The target was the plasmid maintenance system killer protein from Pseudomonadota.

Target sequence: MIISFRHAGLQAFFETGSKARIRPDHAARLRRILGVLDGASSIEQVRIPGYDLHKLGGNLAEFWSVKVNGNWRVIFRFDAGEVELVDYLDYH

Starting nanobody, numbered sequentially along the chain: QLQLVESGGGLVQAGGSMRLSCAASGSISFDTMGWHRQAPGKQRELVAAIFSSSEKYDDSVKGRFTISRDNTKNTVYLQMNSLKVEDTAVYYCARRVYSGYSYEKYWGQGTQVTVSS

Modelled complex:
Amino acid sequence: MIISFRHAGLQAFFETGSKARIRPDHAARLRRILGVLDGASSIEQVRIPGYDLHKLGGNLAEFWSVKVNGNWRVIFRFDAGEVELVDYLDYH
Amino acid sequence: QLQLVESGGGLVQAGGSMRLSCAASGSISFDTMGWHRQAPGKQRELVAAIFSSSEKYDDSVKGRFTISRDNTKNTVYLQMNSLKVEDTAVYYCARRVYSGYSYEKYWGQGTQVTVSS
């Protein structure tokens, strides 16, 4: 279950459906990714074809990344079914 | 320095209700607050969490438990209805304070909830 966001615009999208602070052409994909993250009890439930799920390193150890579209990613911390600090960023 | 004080636990019959409170030092407006429980011989598990306008529940308590908060009192509540013997545990208040991509987690001392048949 998702228990925190780092990205305020993505949080507003999750809570209210507001697209004001996300790319509108990502809305359907983001809704699907957020639904998967919110329902996940294990990281393997996020290993979906096309998501390109992989673990990050360095100061983002314990964070995972999934593909939105193009260079855009959703990253999050995952521990014991708790999804935290969900962020949404461009990996140029 | 950050203190969490739980109250409201005790003994209750199955089918009964109980309300837990957790008073925090300082503002909780931007924190994730939650309740965890630990039954004898089991690991501590998340029961409910509240952040911003969102409430989250473990499947085992959905429809029976309600988390809420009062930001003016810096207090989080857990209303527990239709209690079952399986709900018997020590209940802990948890606070997550975020900074960038990291967080600090704070625990209360716990309050015993015992549900008798």

All structures and binding effects described here were computed, and none was measured.

The first candidate was F51->L, in the binder's CDR2, and its predicted outcome was a loss of binding. F51 had rested against target I2, I3, S4 and F5, whereas the leucine variant could not be placed reliably. This N-terminal stretch probably needed the broad face of an aromatic ring.

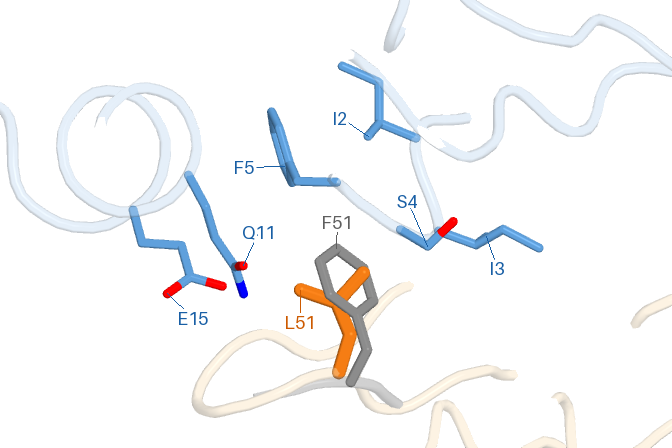
F51->L beside target I2, I3, S4 and F5, with the old side chain in gray, the new one in orange and target residues in blue. Throughout, dashed lines are the polar contacts of just the one model drawn; the discussion ignores those that don't recur across predictions.

With Y101->I, in CDR3, the predicted affinity fell sharply. Y101 had sat among target R6, L60, F63 and I75 and hydrogen-bonded to D87. Isoleucine kept the hydrophobic character but offered neither ring nor hydroxyl, and no convincing bound arrangement emerged.

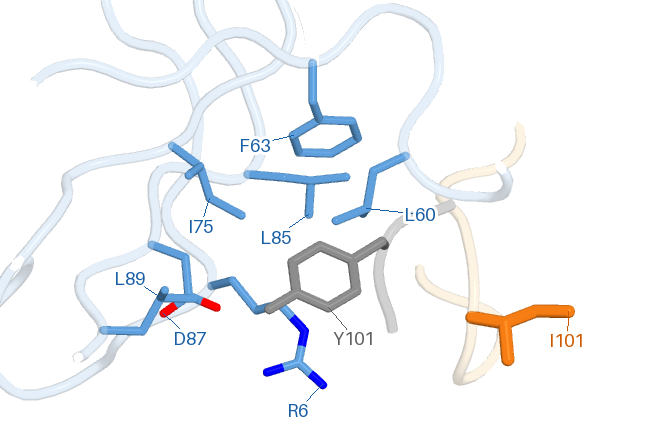
Y101->I laid onto the earlier design's pose, among target R6, L60, F63, I75 and D87.

The computed effect of K56->R, in CDR2, on binding was positive. Like lysine, arginine lay against target M1 and F14 and formed a salt bridge with D38, while binder S53 lost its hydrogen bond to target E15. The flat guanidinium group may have fitted better, though the contacts did not explain the gain. This became the best design so far.

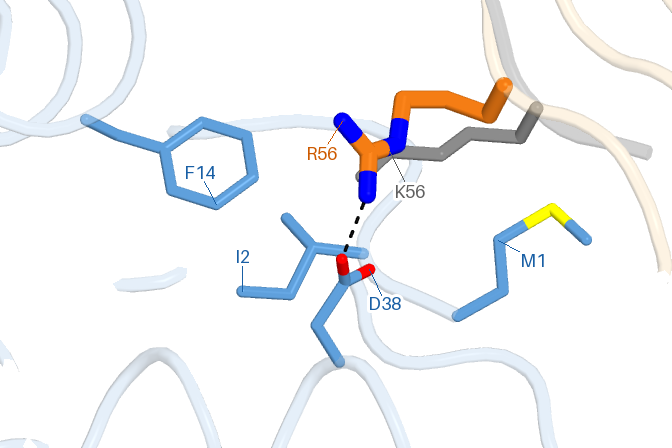
K56->R with target M1, I2, F14 and D38.

Y101->V was predicted to bind far more loosely than the best design so far. The tyrosine's packing and its hydrogen bond to target D87 gave way to an uncertain placement of the binder. Valine, shorter still than isoleucine, presumably could not fill the space beside target L60, F63 and I75.

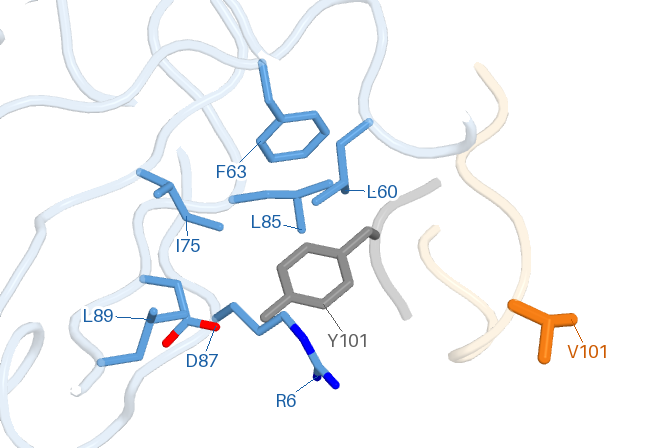
Y101->V overlaid on the earlier design's pose, near target L60, F63, I75 and D87.

For R96->Y, in CDR3, predicted binding was up. Arginine had touched target I3 and formed salt bridges with E82 and E84, while tyrosine lay against all of these and hydrogen-bonded to E82. Nearby, binder K105 gained a salt bridge to target E82, and binder Y103 gained a hydrogen bond to target R77 while leaving E84. Broader packing, with a neighbour supplying the charge pairing, may have outweighed the lost salt bridges. Y96 was carried forward with R56.

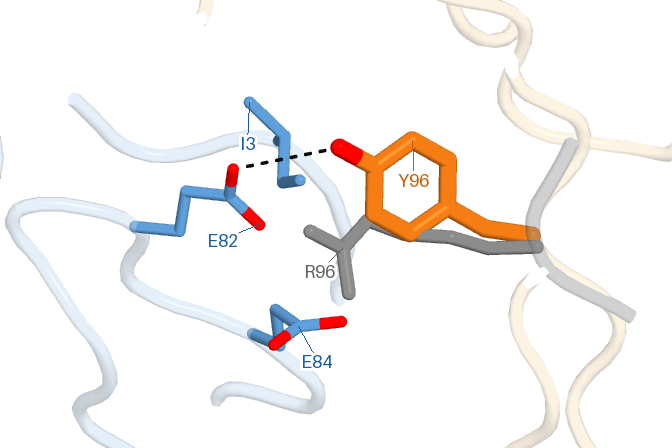
R96->Y with target I3, E82 and E84.

Adding Y101->R was expected to make binding much weaker. The model gave no dependable complex in place of the one with tyrosine seated against target L60, F63 and I75. Arginine could in principle have paired with target D87, but its charge probably suited neither those hydrophobic residues nor target R6.

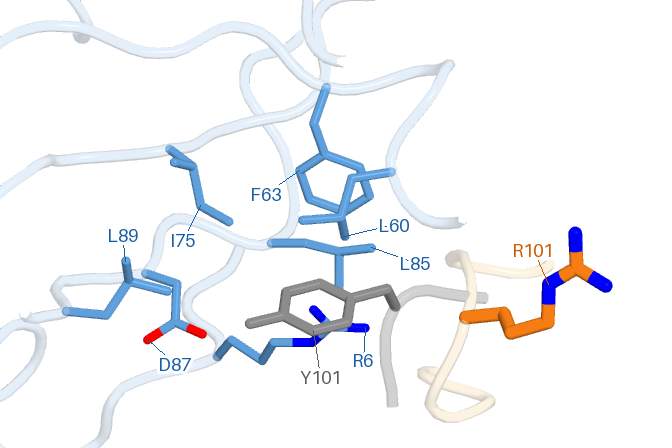
Y101->R among target R6, L60, F63, I75 and D87.

The modelled outcome of Y103->D, in CDR3, was a large loss of binding. Aspartate stayed against target R77 and turned the tyrosine's hydrogen bond into a salt bridge. However, binder Y96 lost contact with target E84, and binder G100 and Y101 both let go of target R6. A negative charge near target E62 and E84 may have disturbed the loop, costing more than the salt bridge returned.

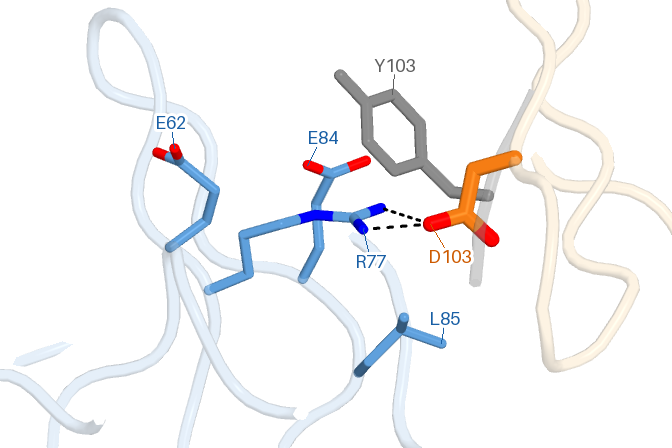
Y103->D with target E62, R77, E84 and L85.

With Y96->T, the computed affinity fell. Where tyrosine had covered target I3, E82 and E84, threonine only grazed E84, and binder Y101 also lost its packing against target D87. Threonine kept a hydroxyl but was probably too short to deliver it to target E82.

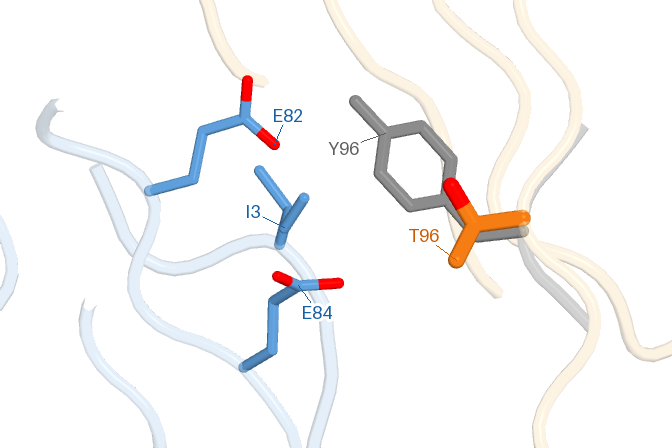
Y96->T beside target I3, E82 and E84.

The predicted effect of T32->Q, in CDR1, was strongly negative. T32 had nestled against target I3 and hydrogen-bonded to its backbone, and the glutamine variant had no trustworthy bound position. So close an approach to the target's main chain likely left little room for a longer side chain, even a polar one.

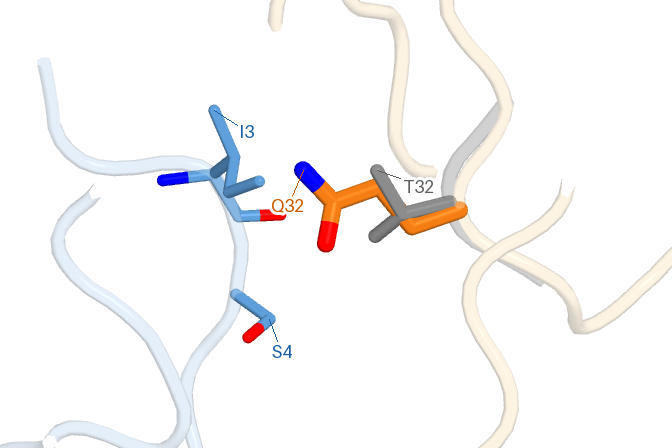
T32->Q laid onto the earlier design's pose, beside target I3 and S4.

Y103->F was flagged in the predictions as probably looser than the best design so far. The ring still met target R77 and also touched E62 and L85, but the hydrogen bond to R77 was gone, and binder Y96 lost contact with target E84. This suggested that the position needed a polar group and that packing alone was insufficient.

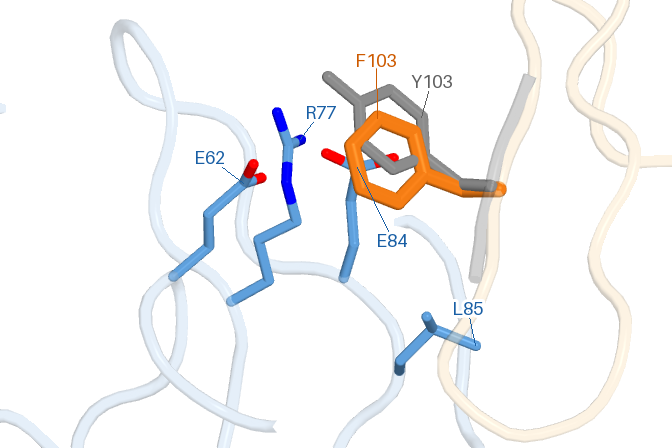
Y103->F with target E62, R77, E84 and L85.

For Y96->F, modelled binding was down. Phenylalanine remained against target I3 and E82 but lost the hydrogen bond to E82 and the contact with E84. Binder K105 gained a salt bridge to target D79 while approaching the like-charged R77, and binder S52 lost its hydrogen bond to target Q11. Together with the threonine result, this implied that ring and hydroxyl both mattered.

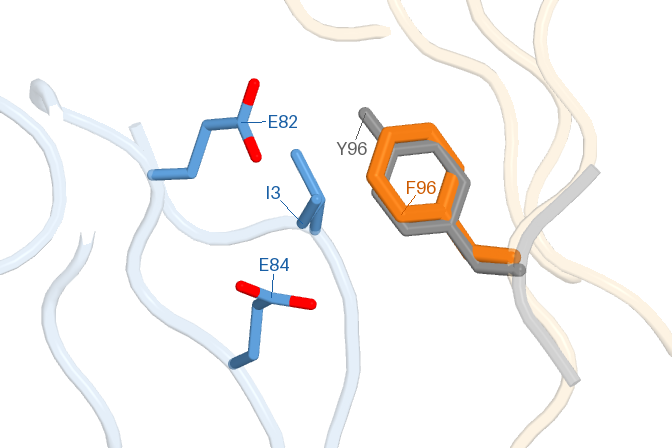
Y96->F next to target I3, E82 and E84.

Adding F30->S + E104->K, in CDR1 and CDR3 respectively, was expected to make binding tighter. Neither position held a lasting contact with the target before or after, and the backbone of binder G100 lost its hydrogen bond to target R6, so the contacts left the gain unexplained. Neither replacement was tried alone, so neither could take the credit. Both entered the best design so far.

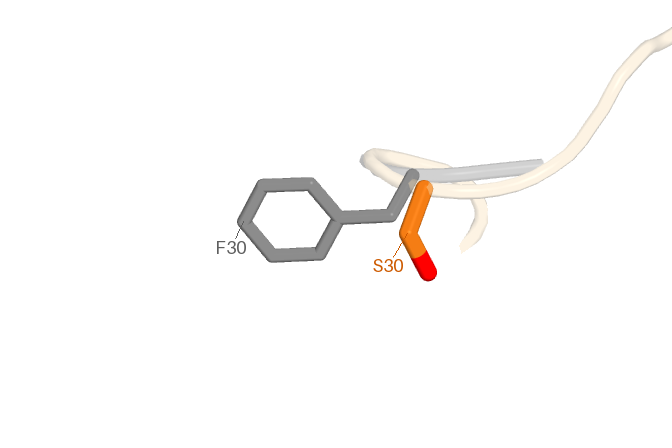
The F30->S replacement, with no target residue close enough to be drawn.

The computed outcome of G100->P, in CDR3, was a large loss of binding. Glycine had only brushed target R6 and L85, and proline made no stable contact. The damage extended to binder Y101, which came away from target R6 and F63, and to binder Y96, which left target E84. Proline's constrained backbone probably prevented the loop shape that seated these tyrosines.

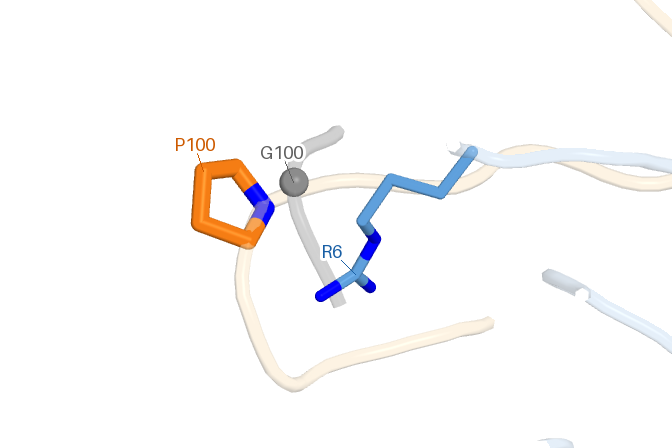
G100->P beside target R6.

With S52->G, in CDR2, the predicted affinity stayed about where it was. Serine's hydrogen bonds to target Q11 and E15 gave way to a glancing contact with Q11. Neighbours appeared to compensate: binder F51 reached target Q11, while binder S53 hydrogen-bonded to target E15 and binder S54 settled against it. The replacement was not kept.

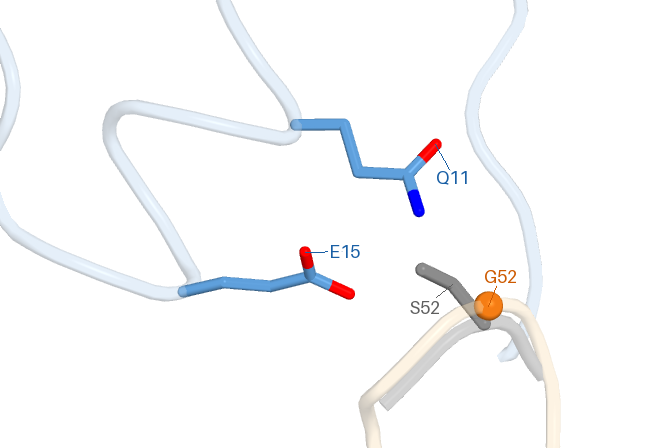
S52->G with target Q11 and E15.

The modelled effect of S54->R, also in CDR2, was negative. Serine had hydrogen-bonded to target E15, whereas arginine merely leaned on it, forming no salt bridge despite the opposite charge. Binder S52 lost its hydrogen bonds to target Q11 and E15, and binder F51 left target S4, although binder K105 gained a salt bridge to target D79. The bulky side chain seemed to unsettle this polar patch.

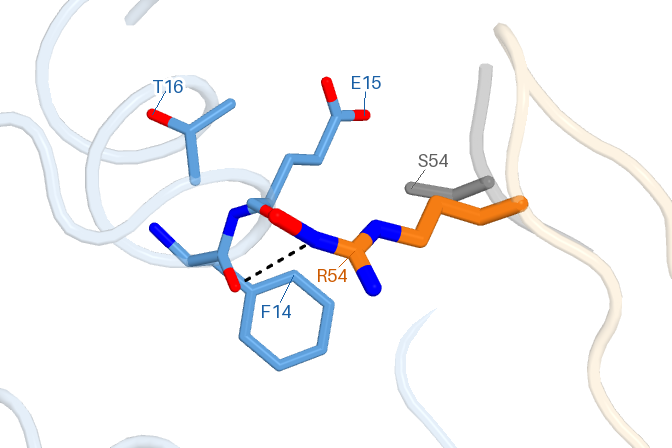
S54->R near target F14, E15 and T16.

Y101->R, now tried alongside S30 and K104, was predicted to be far looser than the best design so far. Arginine kept no persistent target contact, giving up the tyrosine's packing and its hydrogen bond to target D87. Binder F51 lost target S4, and binder Y103 took over from Y96 against target E84. The changed background apparently did nothing to ease the need for tyrosine here.

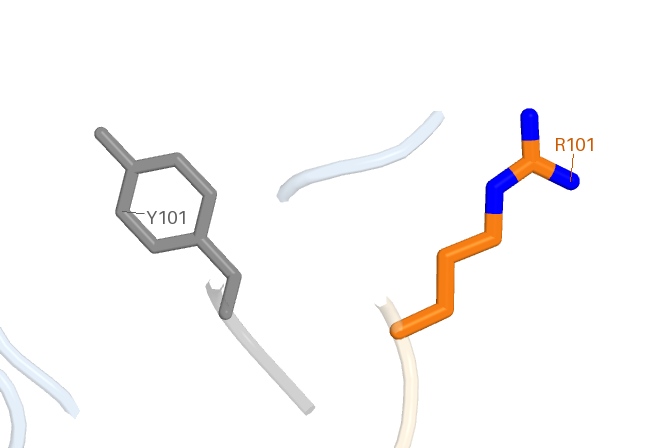
Y101->R with the old binder laid onto the new pose and no target residue near enough to be drawn.

For Y103->R, predicted binding was up. In the best design so far, Y103 had hydrogen-bonded to target E62 and R77 and rested on R77 and L85. Arginine instead formed salt bridges with target D79 and E84. These seemed to outweigh its closeness to the positive target R77, the loss of binder F51's contact with target I2, and the loss of binder S52's hydrogen bond to target E15. A mostly acidic neighbourhood would also account for the poorer results with aspartate and phenylalanine. R103 was kept.

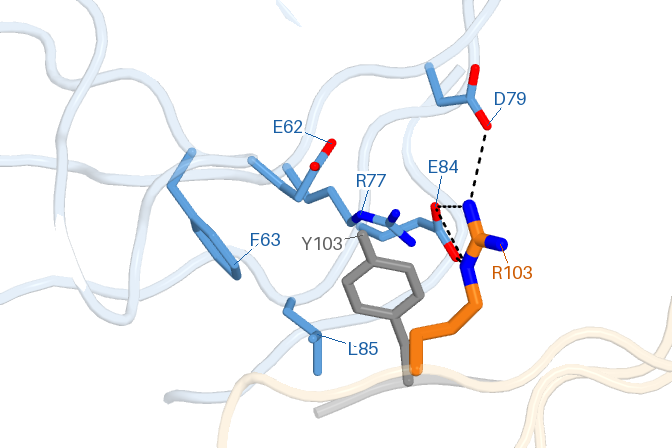
Y103->R among target E62, R77, D79, E84 and L85.

The best design overall carried F30->S + K56->R + R96->Y + Y103->R + E104->K. It was predicted to bind far better than the start, with a confidently modelled interface.

Final sequence: QLQLVESGGGLVQAGGSMRLSCAASGSISSDTMGWHRQAPGKQRELVAAIFSSSERYDDSVKGRFTISRDNTKNTVYLQMNSLKVEDTAVYYCARYVYSGYSRKKYWGQGTQVTVSS

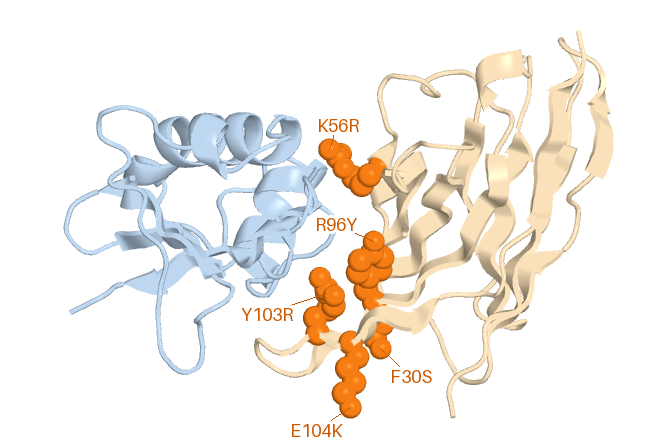
The whole final complex, with the target in pale blue, the binder in pale orange and the side chains that differ from the start as orange spheres.

The predictions favored a binder that held the target's N-terminal stretch with a short polar T32 at the backbone of target I3, an aromatic F51 across target I3 to F5, and R56 against target M1, F14 and D38. In CDR3, they favored tyrosines that combined packing with hydrogen bonds to acidic residues: Y101 between target L60, F63, I75 and D87, and Y96 at target I3 and E82. Binder Y98 played a similar part at target S4 and E84 but was never varied. Positive side chains suited the target's acidic D79, E82 and E84, which binder R103 and K105 engaged. Small residues were preferred at binder positions 54 and 100, and position 52 tolerated glycine.

The replacements most strongly disfavored in the predictions were aliphatic residues or arginine at binder position 101, aspartate at 103, proline at 100 and glutamine at 32. Smaller predicted losses came from removing the ring at 51 or 96, removing only the hydroxyl at 96 or 103, or placing arginine at 54.